Nanobody variants against the RNA polymerase subunit Rpo4

A glutamate in a loop between two helices marked the modelled binding site on Rpo4, a DNA-directed RNA polymerase subunit from Candidatus Pacearchaeota. The starting nanobody met this loop with CDR2, while CDR3 paired with a strand near the target's N-terminus. All structures and outcomes here were computed, and remain plausible predictions that no experiment has checked.

Target sequence: MIKSKEPITLAEVRDICKDKEENEKAKQILSYAKQFSKLKTEDALKLKKELQELGIAKLRALHIVKIIDVMPEDADDVRKIFVDDISLNQDEISKILETVKKYNE

Starting nanobody: EVQLQASGGGLVQAGGSLRLSCAASRSLFSFIAMGWYRQAPGKQRELVASIMVGGGTNYPDSVKGRFAISRDNAENTVYLQMNSLKPEDTAVYYCNTVDFNLILFWGQGTQVTVSS

Co-folded model of the target and the binder:
């Protein structure tokens, strides 16, 4: 039996969860996912793969999900996501932004 | 830690039915949602059914009307009833859950083969 766990993007939450939900806590999470998800799920998953393929060792699965959910537009956006967490250098930030920009069009 | 044990796969003729089961190691009420995904050779994994903690269900058009997800909260088990099976439904089927911390847990796959 193989066990696997991973963080999930807001786009994926939106797609798993449709229509009415009676559980109050789940309802709040669904409303947040609908309001703040930026990409179609297909595009979010493609972006996830591309960010993983950058090979940035500091960038863990939760960081990648944060990037997809936020869709940063500039270096300040990237730095805000990771304040008090990880410190990315300018090359790493540029690679992330370049990759994200493919999905802003 | 969450463990998911999927079972019920097998070989079936086109037009037939199968019922998949997914037993969870925790109460199903500890998850926002539970779901079934499938992956055919050379294809990406795709959602085929989900059920919310409050009972709402979701299906893609490719299986809508043929597949039904349900659950038994007392047994911590999620089911996928698959009817009117077609050869294109042949795949490895995986169950998963999403908890309230937005962590996705996957079970092992069970093979479903639909012969023409």
């Amino acid at each position: 039996m193989i066990k696997s766990k991973e963080p999930i993007t807001l786009a994926e939450v939106r797609d798993i969860c449709k229509d009415k939900e009676e559980n109050e806590k789940a309802k709040q999470i669904l409303s947040y996912a609908k309001q703040f998800s930026k990409l179609k799920t297909e595009d979010a998953l493609k972006l996830k793969k591309e960010l993983q393929e950058l090979g940035i060792a500091k960038l863990r699965a939760l960081h990648i999900v944060k990037i997809i959910d936020v869709m940063p537009e500039d270096a300040d956006d990237v730095r805000k996501i990771f304040v008090d967490d990880i410190s990315l250098n300018q090359d790493e930030i540029s690679k992330i932004l370049e990759t994200v920009k493919k999905y802003n069009e | 830690e969450v463990q998911l044990q999927a079972s019920g796969g097998g070989l079936v003729q086109a037009g037939g039915s199968l019922r998949l089961s997914c037993a969870a190691s925790r109460s199903l009420f500890s998850f926002i949602a539970m779901g079934w995904y499938r992956q055919a050779p050379g294809k990406q994994r795709e959602l085929v059914a989900s059920i919310m903690v409050g009972g709402g269900t979701n299906y893609p058009d490719s299986v809508k009307g043929r597949f039904a997800i349900s659950r038994d909260n007392a047994e911590n088990t999620v089911y996928l009833q698959m009817n009117s099976l077609k050869p294109e439904d042949t795949a490895v089927y995986y169950c998963n859950t999403v908890d309230f911390n937005l962590i996705l847990f996957w079970g092992q796959g069970t093979q479903v083969t639909v012969s023409s």

Numbering is sequential along each chain and follows no antibody scheme. Every replacement was in the binder, made on the best design so far.

The first variant, I103→F, changed a CDR3 residue that lay against target K5 and P7. Predicted affinity was higher, and F103 was kept. The ring retained both neighbours and added target E6, probably covering more of the strand, while binder L102 reached target V13.

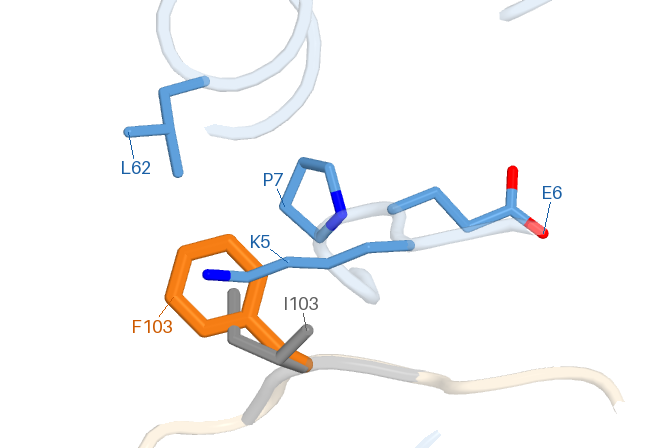
I103→F beside target K5, E6 and P7, with the old side chain gray, the new one orange and target residues blue. Dashes in these pictures mark polar contacts in a single prediction; some don't hold up in repeat predictions, and the text doesn't count them.

M52→H replaced a CDR2 methionine nestled among target C17, E21 and L30. Predicted affinity was far lower. No reliable bound arrangement emerged; a rigid, polar ring may not fit where a flexible, nonpolar chain did.

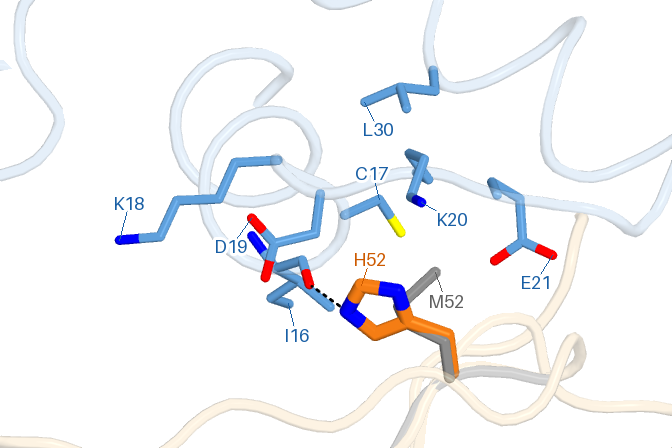
M52→H with target C17, E21 and L30.

In CDR1, I32→L altered a residue touching A26 and I29 on a target helix. The variant had higher predicted affinity and was carried forward. Leucine touched the same pair, but binder A33 gained target I16, binder M52 gained target A26, and the backbone of binder G55 bonded to target E21. Moving the side-chain branch may have let the neighbouring loops settle closer.

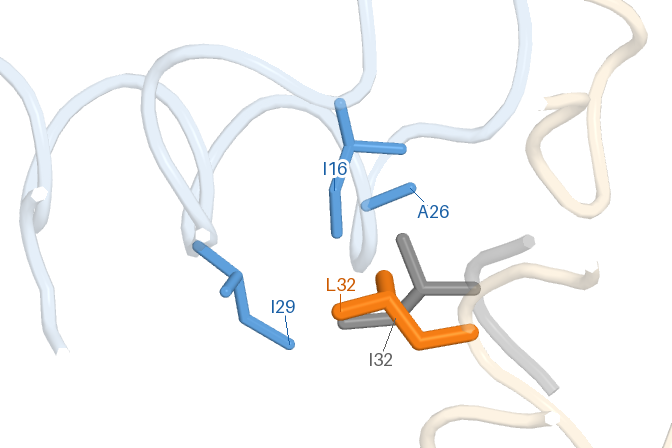
I32→L near target I16, A26 and I29.

V53→N exchanged the CDR2 valine resting on target N23. Predicted affinity came out much lower. Asparagine still touched that residue, but binder A33 and M52 lost target I16, and M52 also lost target A26. The branched valine probably helped position CDR2 for this packing.

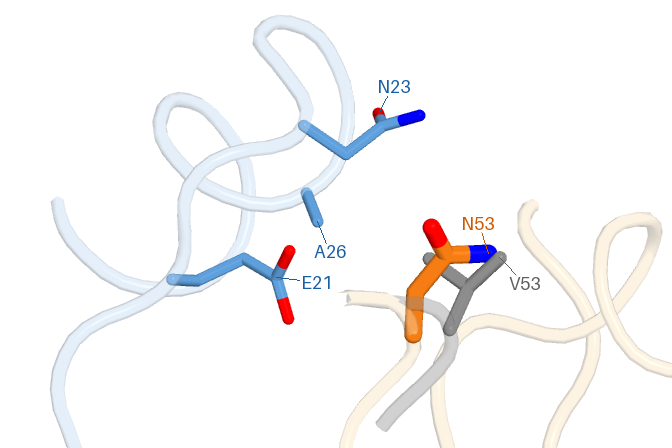
V53→N with target E21, N23 and A26.

L104→N changed a CDR3 leucine that contacted target E6 and I8 and shared a backbone hydrogen bond with E6. This gave far lower predicted affinity. The complex could not be placed with confidence, perhaps because a polar amide was poorly accommodated beside the target's nonpolar I8.

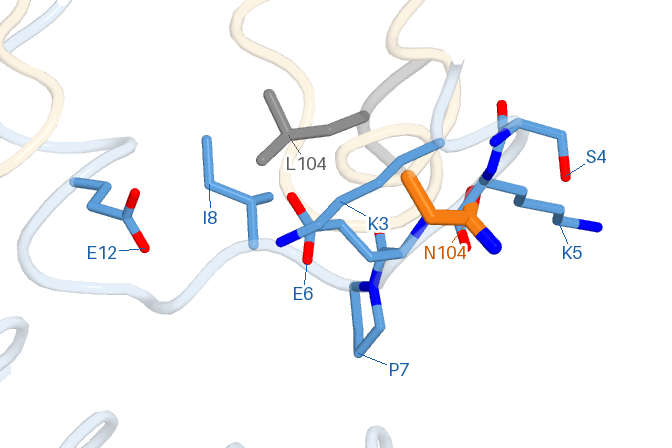
L104→N laid onto the earlier design's pose, beside target E6, P7 and I8.

L104→A replaced the same leucine, with its contacts to target E6 and I8. Predicted affinity was higher, and A104 joined the best design so far. The backbone bond survived, although the side-chain packing disappeared, as did a hydrogen bond from binder W106 to target E6. These losses do not explain the gain; possibly a small nonpolar residue let the strands pair more comfortably.

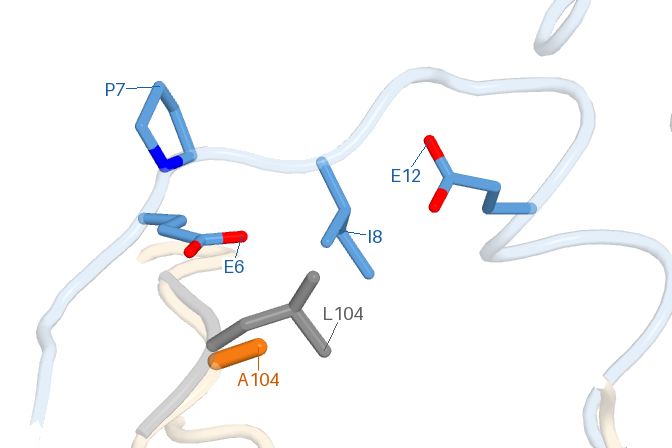
L104→A beside target E6, P7 and I8.

L32→E put a glutamate where leucine met target A26 and I29. The variant's predicted affinity was much lower. The new residue made no lasting contact with the target, consistent with the cost of burying a charge against a hydrophobic helix face.

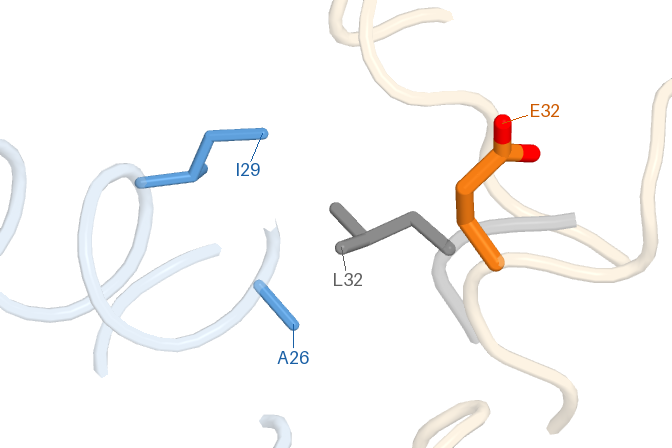
L32→E with target A26 and I29.

G55→N + F100→Y + F105→Y came as one variant. Binder G55 had bonded through its backbone to target E21, F100 had touched target K25 and I29, and F105 had touched target K5. Predicted affinity was higher, and all three were kept. Their contacts persisted, and binder G54 gained a backbone bond with target E22. Tyrosine hydroxyls may suit the exposed surroundings of lysines, but no single replacement could be credited.

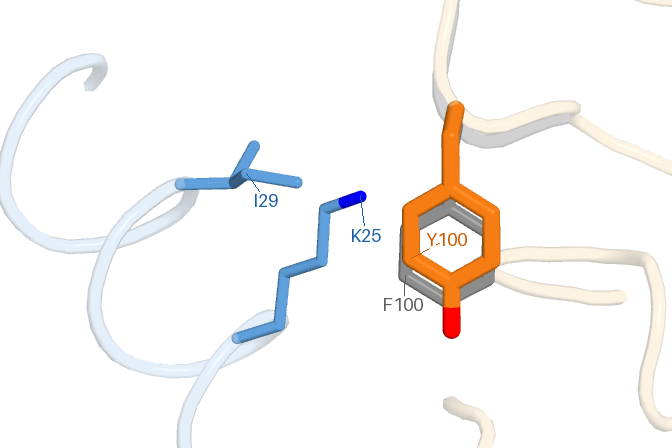
F100→Y with target K25 and I29.

G54→A added a methyl group to the CDR2 glycine whose backbone bonded to target E21 and E22. Predicted affinity was lower. Alanine kept the E21 bond and leaned on target E22 and N23, but lost the E22 bond. Backbone bonds from binder N55 to target E21 and from binder T57 to target D19 also went, suggesting that a side chain disturbed the fit between the loops.

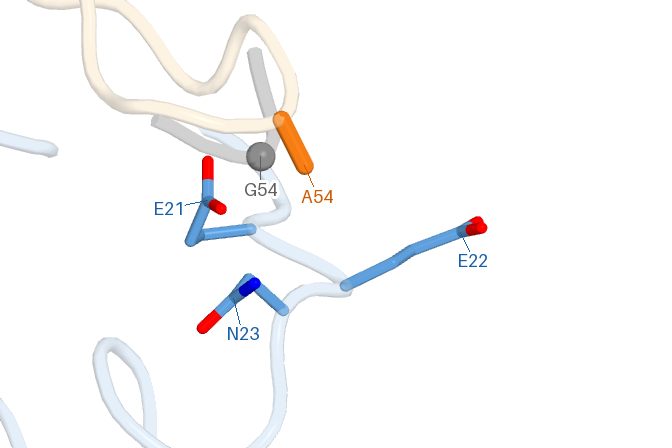
G54→A beside target E21, E22 and N23.

A104→P replaced the alanine whose backbone paired with target E6. The result was far lower predicted affinity, with no dependable model of the complex. Proline lacks an amide hydrogen and constrains the backbone, so it probably broke the strand pairing.

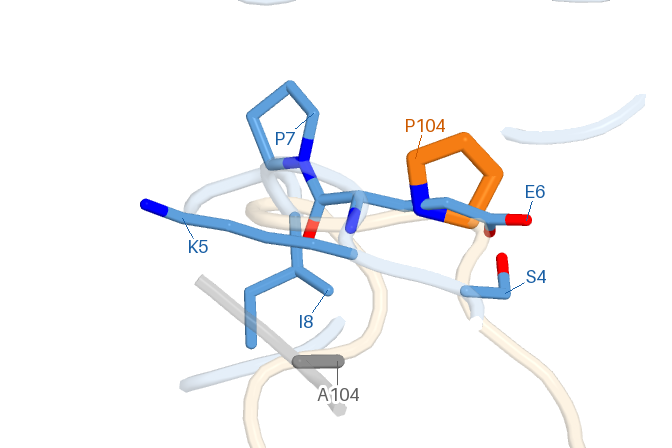
A104→P laid onto the earlier design's pose, along target S4 to I8.

L32→I + S50→G + G56→V spanned CDR1 and CDR2. Binder L32 had touched target A26 and I29, S50 had contacted target I16 and bonded to its backbone, and the G56 backbone had bonded to target E21. Predicted affinity was much lower. The binding geometry was uncertain, leaving no contacts to apportion blame, although the variant did undo the earlier favourable replacement at position 32.

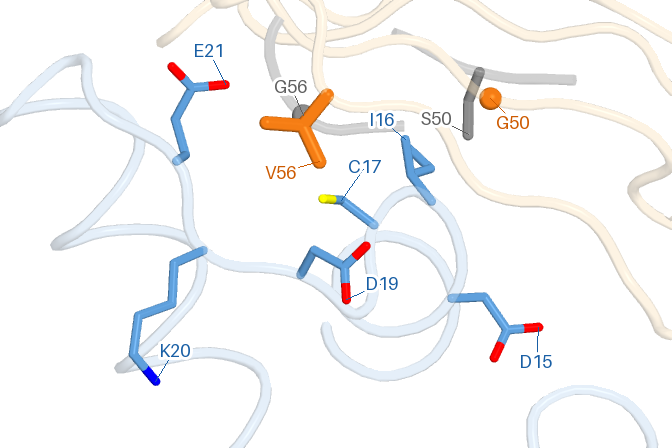
G56→V + S50→G near target D15, I16, K20 and E21.

G54→K placed a lysine at the glycine bonded to target E21 and E22. Predicted affinity proved far lower. Lysine lay against target E21, E22 and N23 but made neither backbone bond, and binder A33 and M52 lost target I16. As with alanine, added side-chain contact apparently could not repay the lost hydrogen bonding.

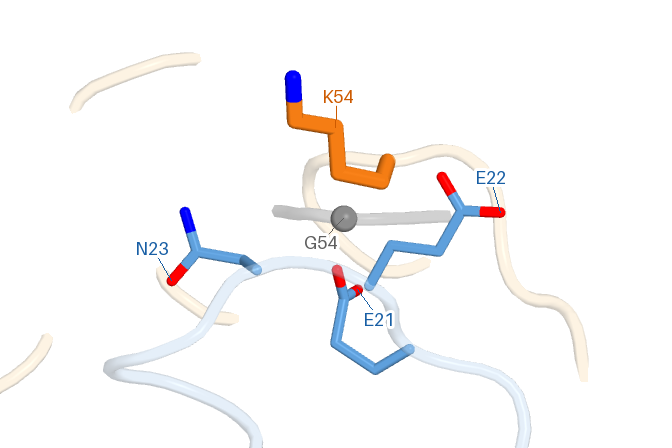
G54→K beside target E21, E22 and N23.

S50→G, on its own, removed the serine side chain that touched and bonded to target I16. Predicted affinity was essentially unchanged, and serine stayed. Glycine only grazed I16, but binder N58 gained a backbone bond to it and binder L47 reached target D15, perhaps in compensation. This replacement alone was therefore unlikely to explain the loss in the earlier combination.

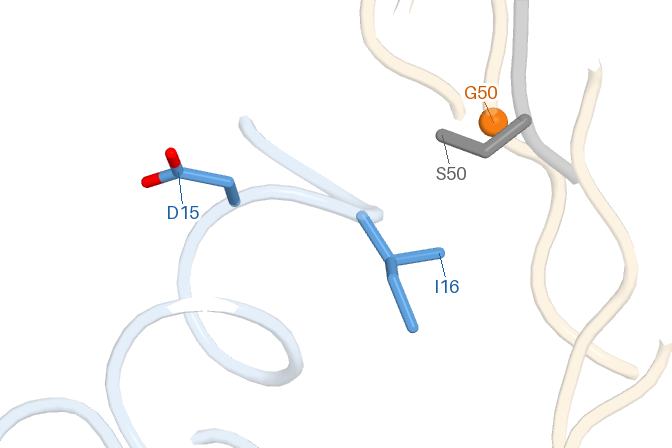
S50→G with target D15 and I16.

V53→T changed the valine lying against target N23. Predicted affinity remained about the same, so valine was retained. Threonine preserved that contact. It branches like valine, so the contrast with asparagine suggested that shape mattered more here than polarity.

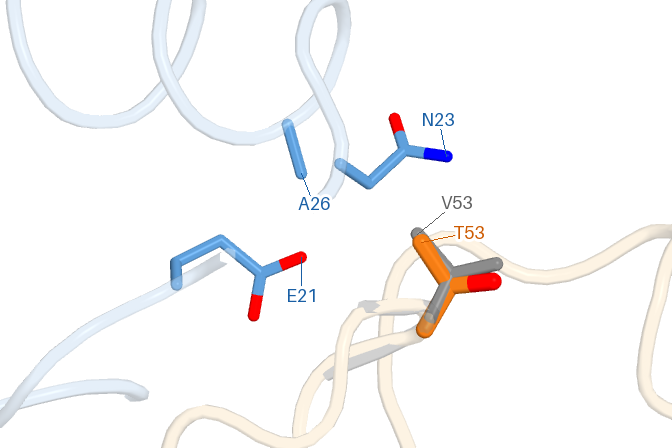
V53→T with target E21, N23 and A26.

A104→H put a histidine at the alanine paired with target E6. This variant had much lower predicted affinity and no trustworthy bound structure. Like asparagine, histidine was probably too polar for this spot, and its bulk may have added strain.

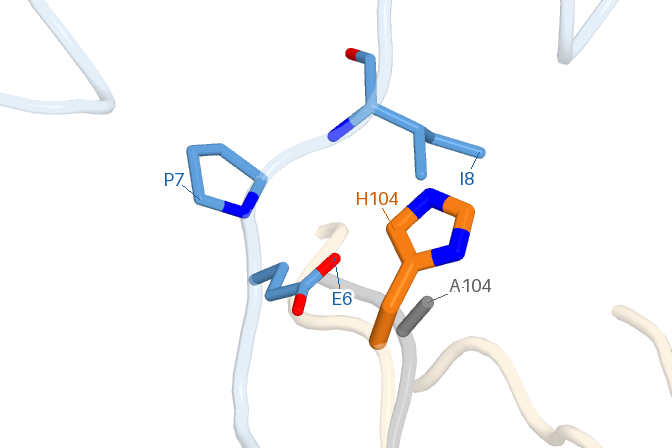
A104→H laid onto the earlier design's pose, beside target E6, P7 and I8.

G56→I replaced a CDR2 glycine whose backbone bonded to target E21. Predicted affinity was far lower. Isoleucine lost that bond and merely brushed target K20 and E21, while the bonds from binder G54 to target E22 and from binder N55 to target E21 vanished too. A branched side chain likely distorted the turn, as valine may have done in the earlier combination.

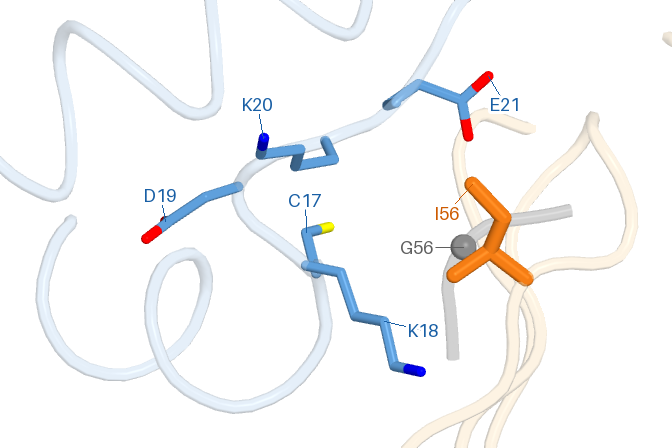
G56→I along the target loop from C17 to E21.

The best design overall carried I32→L + G55→N + F100→Y + I103→F + L104→A + F105→Y. Its predicted affinity was far higher than that of the start, and its interface was modelled with confidence.

Final nanobody: EVQLQASGGGLVQAGGSLRLSCAASRSLFSFLAMGWYRQAPGKQRELVASIMVGNGTNYPDSVKGRFAISRDNAENTVYLQMNSLKPEDTAVYYCNTVDYNLFAYWGQGTQVTVSS

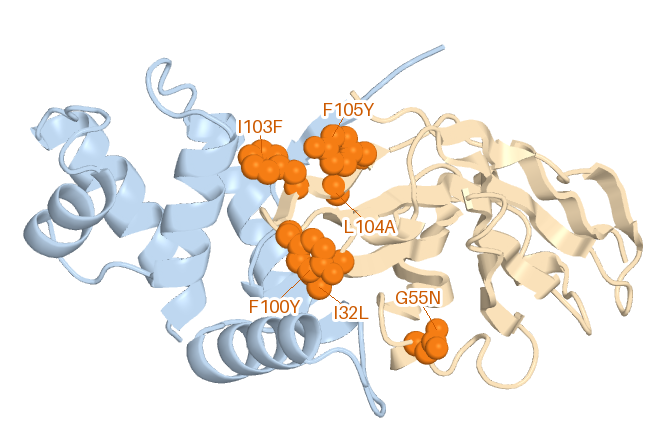
The whole final complex, with the target pale blue, the binder pale orange and side chains that differ from the start as orange spheres.

The predictions favoured a binder that engaged three parts of Rpo4. Along the target strand, the backbones of binder L102, A104 and W106 paired with target I8, E6 and S4. Here the preference was for an aromatic ring at 103 and a small nonpolar residue at 104, avoiding proline, asparagine and histidine. Against the target helices, it was for leucine at 32 and flexible methionine at 52, avoiding a negative charge at the first and a polar ring at the second. Tyrosines at 100 and 105, beside target lysines, were favoured only as a set with binder N55.

At the target loop, the predictions favoured a CDR2 turn that offered the backbone of positions 54 to 56 to target E21. That meant keeping glycine at 54 and 56, supported by a valine-shaped side chain at 53, while position 50 accepted either serine or glycine.